# Substitutions in a minibinder against a DUF2507 protein

The target is a DUF2507 domain-containing protein from Bacillales: MLNTPSPTISSFGYEIIRDHVLSSVLGKHEDEVLYWAGKDLARKFPCKTQGELIAFFADACWGTLELIKESKDGRIFHLTNDPELLQIKQRSFRLEAGFIAEQIQLANGYLTECYDEKREKQQYIMFTVKWDVKERIIQTIPTE

The starting design is a 63-residue minibinder: EWLSFPTLEDAVEYARRKVAESKDGIVFVKFRFEEDGKIYEAALLLKANDPRPSVPYSAREVR

Predicted complex (target, then binder):
Amino acid sequence: MLNTPSPTISSFGYEIIRDHVLSSVLGKHEDEVLYWAGKDLARKFPCKTQGELIAFFADACWGTLELIKESKDGRIFHLTNDPELLQIKQRSFRLEAGFIAEQIQLANGYLTECYDEKREKQQYIMFTVKWDVKERIIQTIPTE
Amino acid sequence: EWLSFPTLEDAVEYARRKVAESKDGIVFVKFRFEEDGKIYEAALLLKANDPRPSVPYSAREVR
């Protein structure tokens, strides 16, 4: 919940940037760069709980994030949205994967990564989160 | 548990081989590599049969 209502823009404006400009600029590097960018974004908009993570997805209009399975070293989420907004064929979801990975790593302190997988027939994205319970992360905030 | 590779590409190739051998079809690989005279730490999480040419990873410089 934010302190004030955010202004709105058309979904077309978002799609131009997200699905066309980024793809054109990044080319073959899009997935790699978006994963890193998602982690960087998570540090700017920290989500301390899973509920806050799910709320951020809704607030950012990324869609509905649902926890499907939880284990000692991982979680599985599904992302759904209005079919016209999901853009599952065109869009790289490495941005969301990196965001999820970093948020969970910041919350639990273990080395964490997230794998995205499109389920085009079922119209959702599956995120598989794994962390290494043997590897605590020593986070150093960049001073530059 | 941390592996060392001369390049990121070598680490990715190793991870692809390991996922192909995996019973579960998914691997989590931790590794170090050198780029431009600096040492980096990174992790990869891969599933089998992914047609994408790149893999999700992030790296940080080791002090």

Every structure and change in binding here is computed, not measured.

The binder's first two strands lie against the target's Leu111, Glu113, Tyr115 and Lys130. A loop runs past target Asp116 and Arg94, and the third strand meets the helix bearing Glu32 and Lys39. Each step alters the running best, initially this design.

## L45E and D50I

Binder Leu45, on the second strand, packs against target Glu113, Cys114, Tyr115 and Lys130, while loop residue Asp50 hydrogen-bonds to Tyr115. Is the L45E, D50I variant predicted to bind more tightly?

No, predicted binding is far weaker, with no reliable pose. Burying a carboxylate beside target Glu113 is plausibly costly.

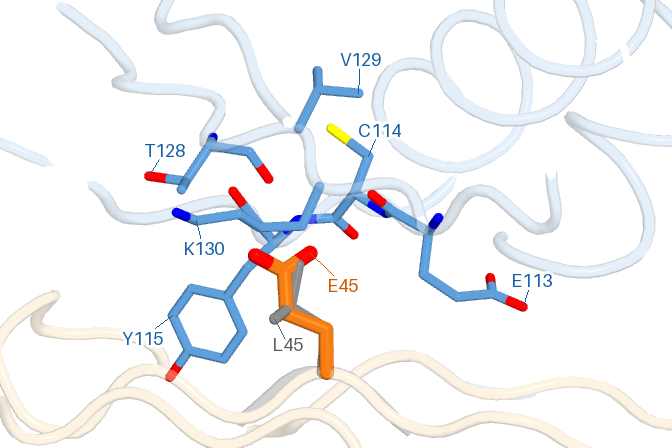
L45E overlaid on the earlier pose near target Glu113 and Tyr115, with the old side chain gray, the new orange and target residues blue. In every panel, a dashed line is a polar contact in that particular model; only those that persist from model to model count as bonds in the text.

## W2Y and A43S

The binder's loop residue Trp2 touches target Leu111 and hydrogen-bonds to Glu135; Ala43, on the second strand, touches Leu111 and Glu113. Could W2Y with A43S cost the binder some modelled grip?

No, the predicted grip tightens, and both substitutions carry forward. Tyr2 keeps the bond to target Glu135, and Ser43 adds one to Glu113. A small hydroxyl probably suits that carboxylate, though the substitutions share the credit.

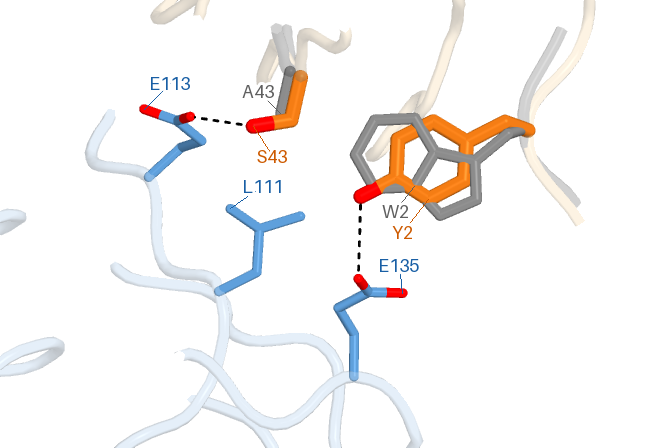
A43S and W2Y beside target Leu111, Glu113 and Glu135.

## L45F and K47P

Binder Leu45 rests on the target's strands, and Lys47, in the following loop, forms a salt bridge with target Glu117. Do L45F and K47P improve predicted affinity?

No, it drops sharply. Phe45 keeps leucine's contacts and adds target Thr128, but Pro47 loses the salt bridge. That loss, or proline's backbone constraint, may outweigh the extra packing.

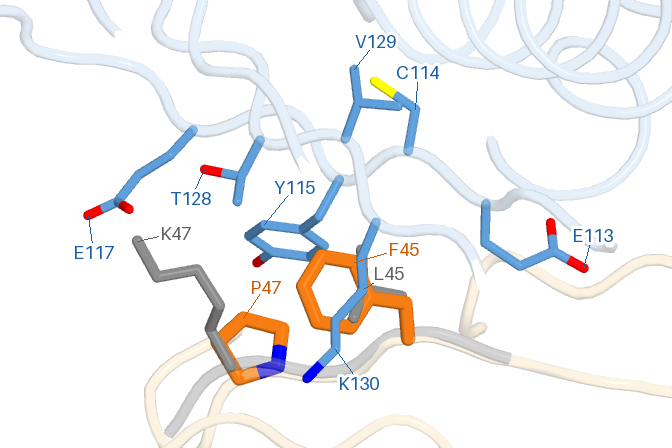
L45F and K47P near target Tyr115, Glu117 and Thr128.

## K47E and D50E

Binder Lys47 and Asp50 both touch target Tyr115, and they pair with Glu117 and Arg94 respectively. Is predicted binding diminished by K47E with D50E?

Yes, it is diminished. Glu50 preserves aspartate's contacts, whereas Glu47 faces target Glu117 with a like charge, making repulsion the likelier cause.

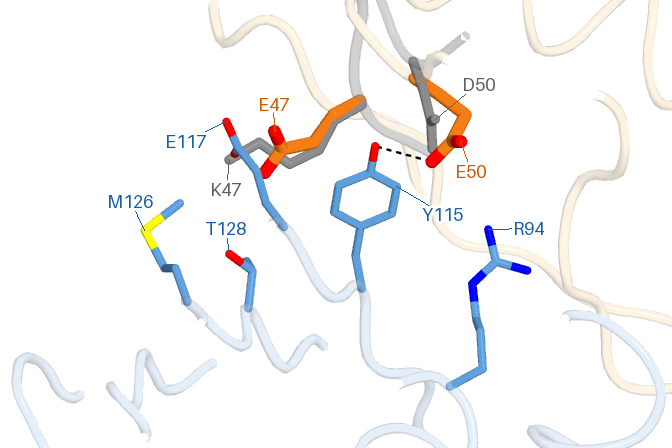
K47E and D50E near target Arg94, Tyr115 and Glu117.

## F28Q, L45E and Y57K

The binder's strand residues Phe28 and Leu45 flank target Glu113 and Lys130, while Tyr57 contacts Glu32 and Trp36. Which way do F28Q, L45E and Y57K move predicted binding?

Steeply downward, leaving no dependable pose. Making all these side chains polar or charged probably strips away too much nonpolar packing.

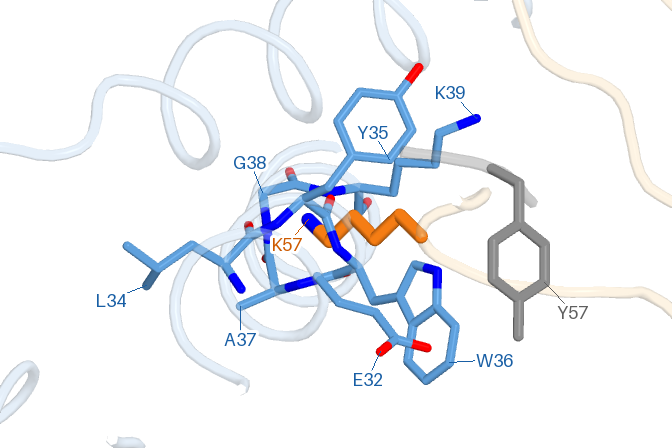
Y57K overlaid on the earlier pose near target Glu32, Trp36 and Lys39.

## Y2T, P56Y and R60S

Binder Tyr2 bonds to target Glu135, Pro56 sits against Tyr35 and Arg94, and Arg60 grazes Ile137. Is the Y2T, P56Y, R60S variant expected to bind more tightly?

No, predicted binding is much weaker, and the placement is uncertain. Threonine may fall short of target Glu135, and tyrosine may not fit proline's space.

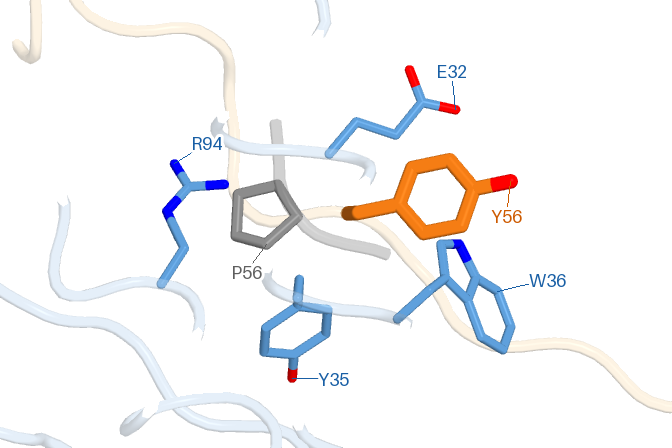
P56Y near target Tyr35 and Arg94.

## R52A and S58D

The binder's loop residue Arg52 grips target Asp116 by both side chain and backbone; Ser58 hydrogen-bonds to Lys39 and Glu113. Could R52A with S58D loosen the modelled grip?

Yes, the predicted grip loosens. Asp58 forms a salt bridge with target Lys39 but drops the Glu113 bond, and Ala52 makes no lasting contact. The new charge pair apparently cannot cover those losses.

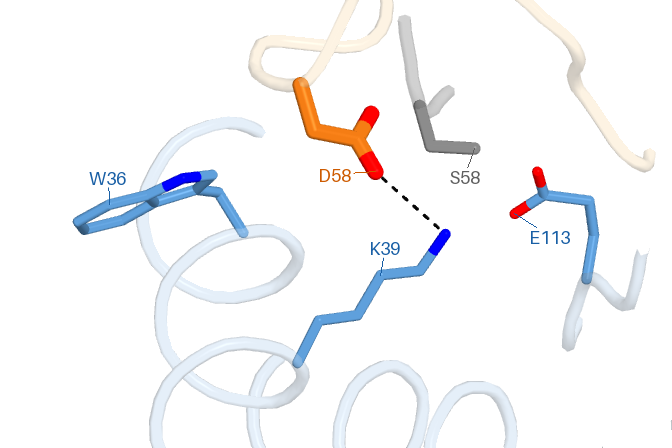
S58D near target Trp36, Lys39 and Glu113.

## F28Y and R52I

Binder Phe28 packs against target Leu111, Glu113, Lys130 and Asp132, and Arg52 holds Asp116. Do F28Y and R52I improve computed affinity?

No, it drops, and the binder shifts. Tyr28 bonds to the backbone of target Leu111, but Ile52 loses contact and binder Tyr57 gives up its hydrogen bonds to the helix. Either the added hydroxyl or the missing arginine could drive the shift.

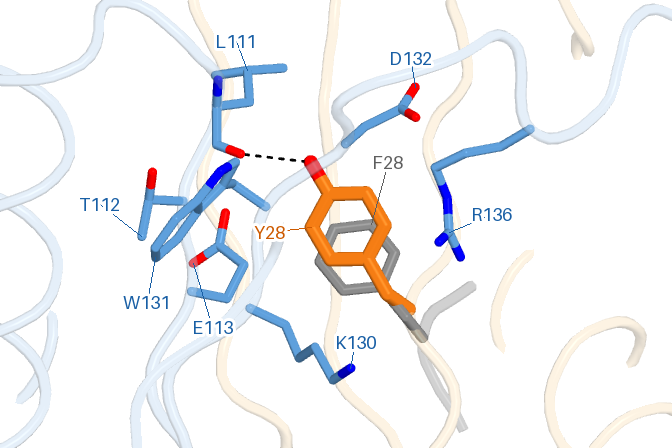
F28Y near target Leu111, Lys130 and Trp131.

## L45F and P56D

Binder Leu45 covers target Cys114 and Tyr115, while Pro56 touches Tyr35 and Arg94. Is modelled binding diminished by L45F with P56D?

Yes, greatly, and no convincing pose emerges. Aspartate might have paired with target Arg94, but losing proline's rigidity while enlarging position 45 may spoil the fit.

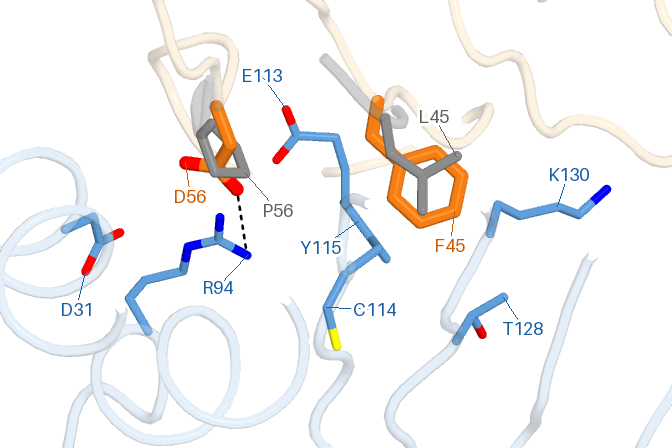
L45F and P56D near target Arg94, Glu113 and Tyr115.

## K30V and D50I

Binder Lys30, on the first strand, forms salt bridges with target Asp132 and Glu135; Asp50 bonds to Arg94 and Tyr115. In which direction do K30V and D50I take predicted binding?

Downward. Val30 packs against target Leu111 and Arg136, and Ile50 against Tyr115 and Glu117. Nonpolar contact seems a poor substitute for charge pairing at these sites.

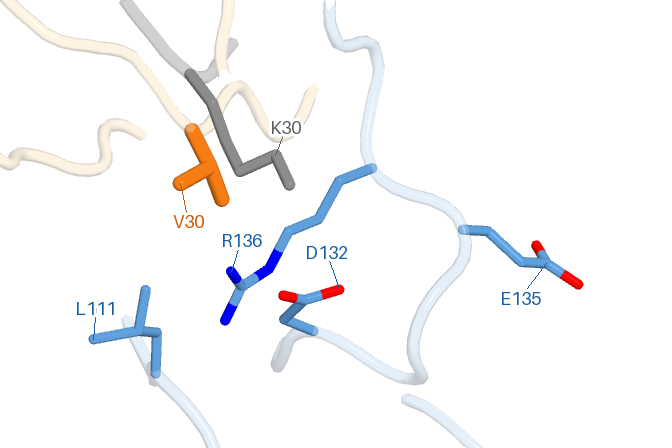
K30V near target Leu111, Asp132 and Glu135.

## L45F, R52W and P56V

Binder Leu45, Arg52 and Pro56 meet target Tyr115, Asp116 and Tyr35 respectively. Is the L45F, R52W, P56V variant predicted to bind more tightly?

No, computed binding is far weaker, without a trustworthy pose. Tryptophan cannot replace arginine's charge, although the other substitutions could be equally responsible.

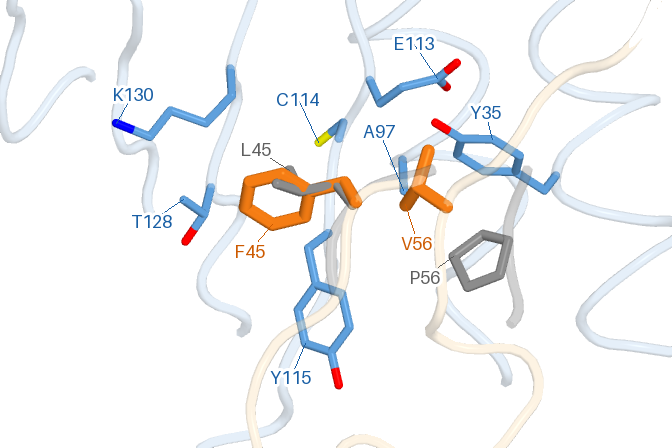
L45F and P56V overlaid on the earlier pose near target Tyr35 and Tyr115.

## F28M, L45Q and D50E

Binder Phe28 and Leu45 pack around target Glu113 and Lys130, and Asp50 pairs with Arg94. Could F28M, L45Q and D50E cost some predicted grip?

Yes, it loosens greatly, and the pose is unresolved. Glu50 kept its contacts earlier, so suspicion falls on the flexible methionine and polar glutamine in the central packing.

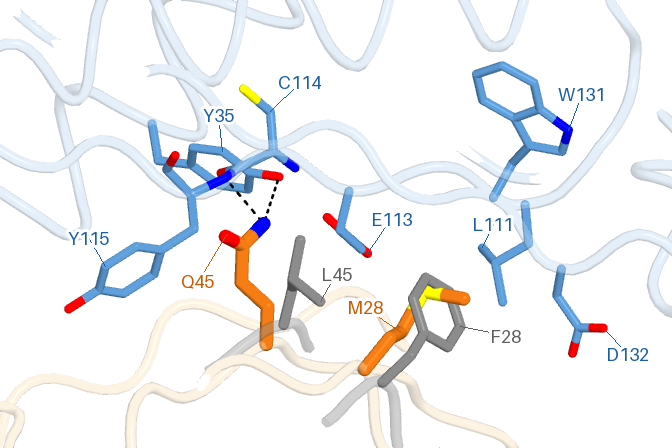
F28M and L45Q near target Leu111, Glu113 and Tyr115.

## E1D and Y57Q

Binder Glu1 has no stable target contact, while Tyr57, on the third strand, bonds to target Glu32 and Trp36. Do E1D and Y57Q improve predicted affinity?

Yes, it improves, and both join the running best. Gln57 packs against target Tyr35 and Glu113 and hydrogen-bonds to the Cys114 backbone, while binder Ile26 gains a backbone bond to Lys130. Asp1 stays out of contact, so the glutamine amide is the likelier contributor, though it is not tested alone.

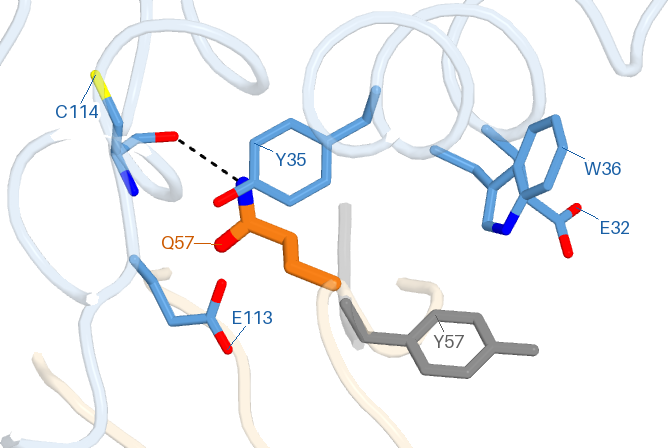
Y57Q near target Tyr35, Glu113 and Cys114.

## S43W and K47V

Binder Ser43 hydrogen-bonds to target Glu113, and Lys47 pairs with Glu117. Is computed binding diminished by S43W with K47V?

Yes, severely. Trp43 reaches target Leu111, Asp132 and Glu135, but the original hydrogen bond and salt bridge both vanish. Binder Tyr2 also loses Glu135, perhaps crowded out by the indole.

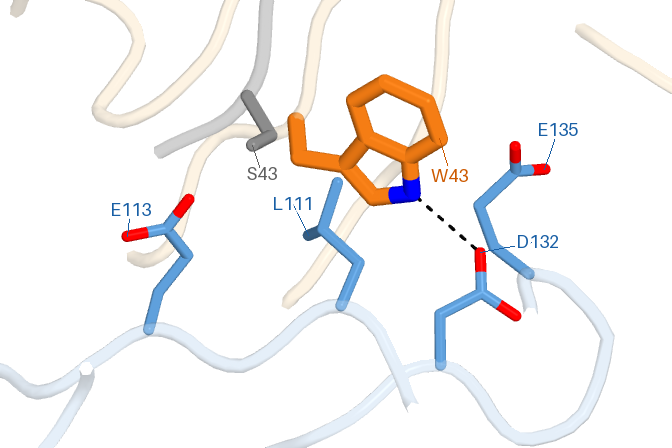
S43W near target Leu111, Asp132 and Glu135.

## F28H, E41D and K47N

Binder Phe28 spans target Leu111 to Asp132, Glu41 lies near the like-charged Glu135, and Lys47 pairs with Glu117. Which way do F28H, E41D and K47N move modelled binding?

Far downward. His28 touches only target Glu113, and Asn47 offers Glu117 a neutral hydrogen bond. Asp41 escapes the like charge, but that apparently cannot offset the lost packing and salt bridge.

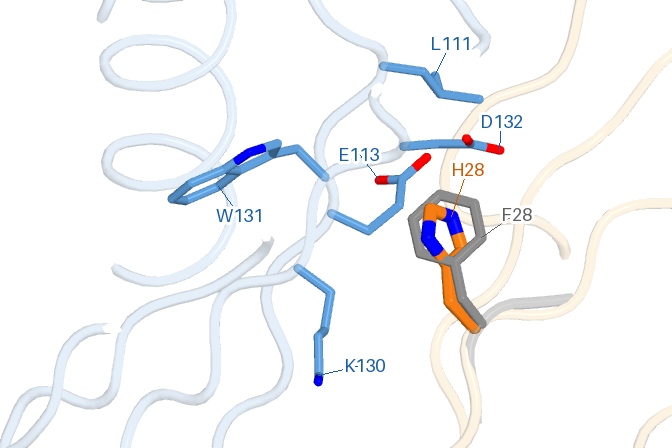
F28H near target Leu111, Glu113 and Lys130.

## Y2N and K47F

Binder Tyr2 bonds to target Glu135, while Lys47 lies on Tyr115 and pairs with Glu117. Is the Y2N, K47F variant expected to bind more tightly?

No, predicted binding is much weaker, with no credible pose. Asparagine may be too short to replace tyrosine, and phenylalanine offers target Glu117 no charge.

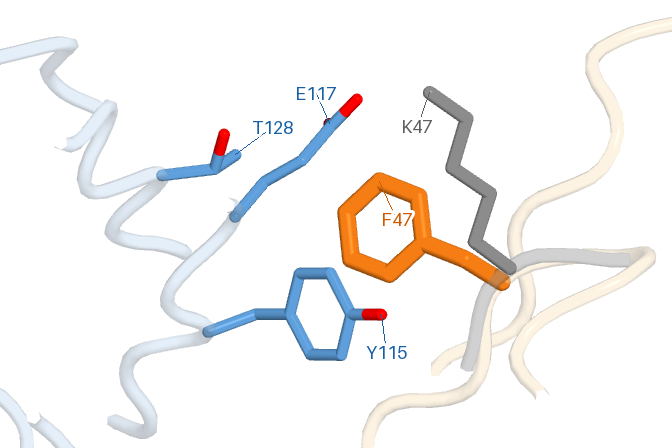
K47F near target Tyr115, Glu117 and Thr128.

## R52T and Q57D

Binder Arg52 holds target Asp116, and Gln57 bonds to the Cys114 backbone. Could R52T with Q57D weaken the modelled grip?

Yes, the predicted grip loosens considerably. Thr52 falls out of contact. Asp57 pairs with target Arg94 but loses the backbone bond and sits near Glu113, whose negative charge probably repels it.

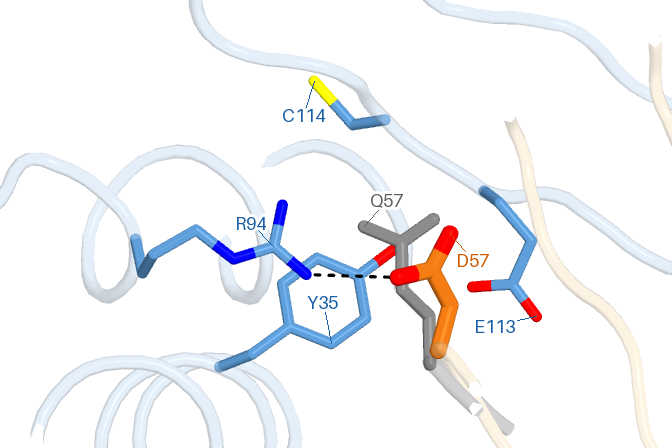
Q57D near target Arg94, Glu113 and Cys114.

## N49G, S54A and A59I

The binder's loop residues Asn49 and Ser54 and strand residue Ala59 have no persistent target contacts. Do N49G, S54A and A59I improve predicted affinity?

Yes, it improves, and all are kept. The new residues also stay clear of the target, so contacts do not explain the gain. Glycine might ease a turn, and isoleucine might steady the strand.

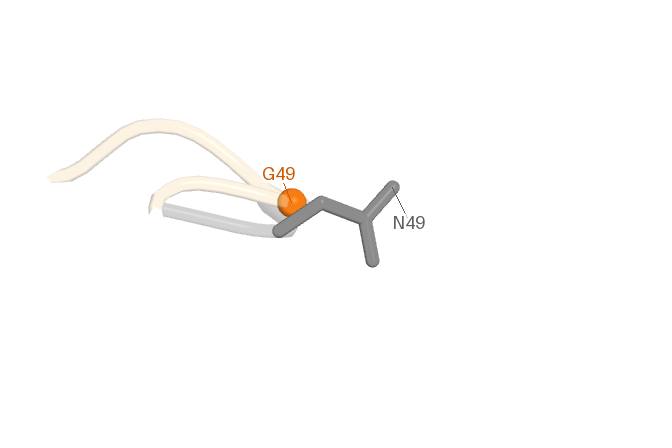
N49G, with no target residue close enough to draw.

## The final design

The best design overall carries E1D, W2Y, A43S, N49G, S54A, Y57Q and A59I: DYLSFPTLEDAVEYARRKVAESKDGIVFVKFRFEEDGKIYEASLLLKAGDPRPAVPQSIREVR

Its modelled interface is confident, and it is predicted to bind far better than the start.

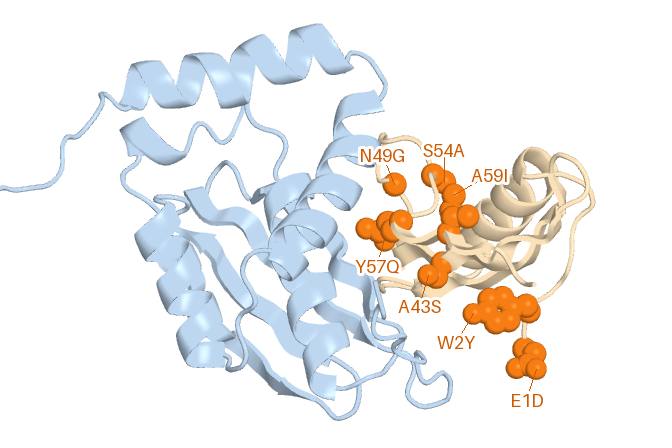
The final complex, with the target pale blue, the binder pale orange and the changed side chains as orange spheres.

## What this target wants

The predictions favor a nonpolar center, with binder Phe28 and Leu45 covering the target's strands around Leu111, Glu113, Tyr115 and Lys130. Around it they favor complementary charges: binder Lys30 for target Asp132 and Glu135, Lys47 for Glu117, and Arg52 for Asp116. Neutral hydrogen-bonding side chains complete the fit, with binder Tyr2 at target Glu135, Ser43 at Glu113 and Gln57 at the Cys114 backbone. Binder Asp50 and Ser58 add bonds to target Tyr115 and Lys39.

The predictions disfavor polar or larger replacements for binder Leu45, bulk at position 43, acids at 47 or 57, and removing the positive charges at 30, 47 or 52. Every variant replacing Phe28 or Pro56 also fares worse. Because substitutions always come in groups, these preferences are inferred from combinations, and none is established for a single residue.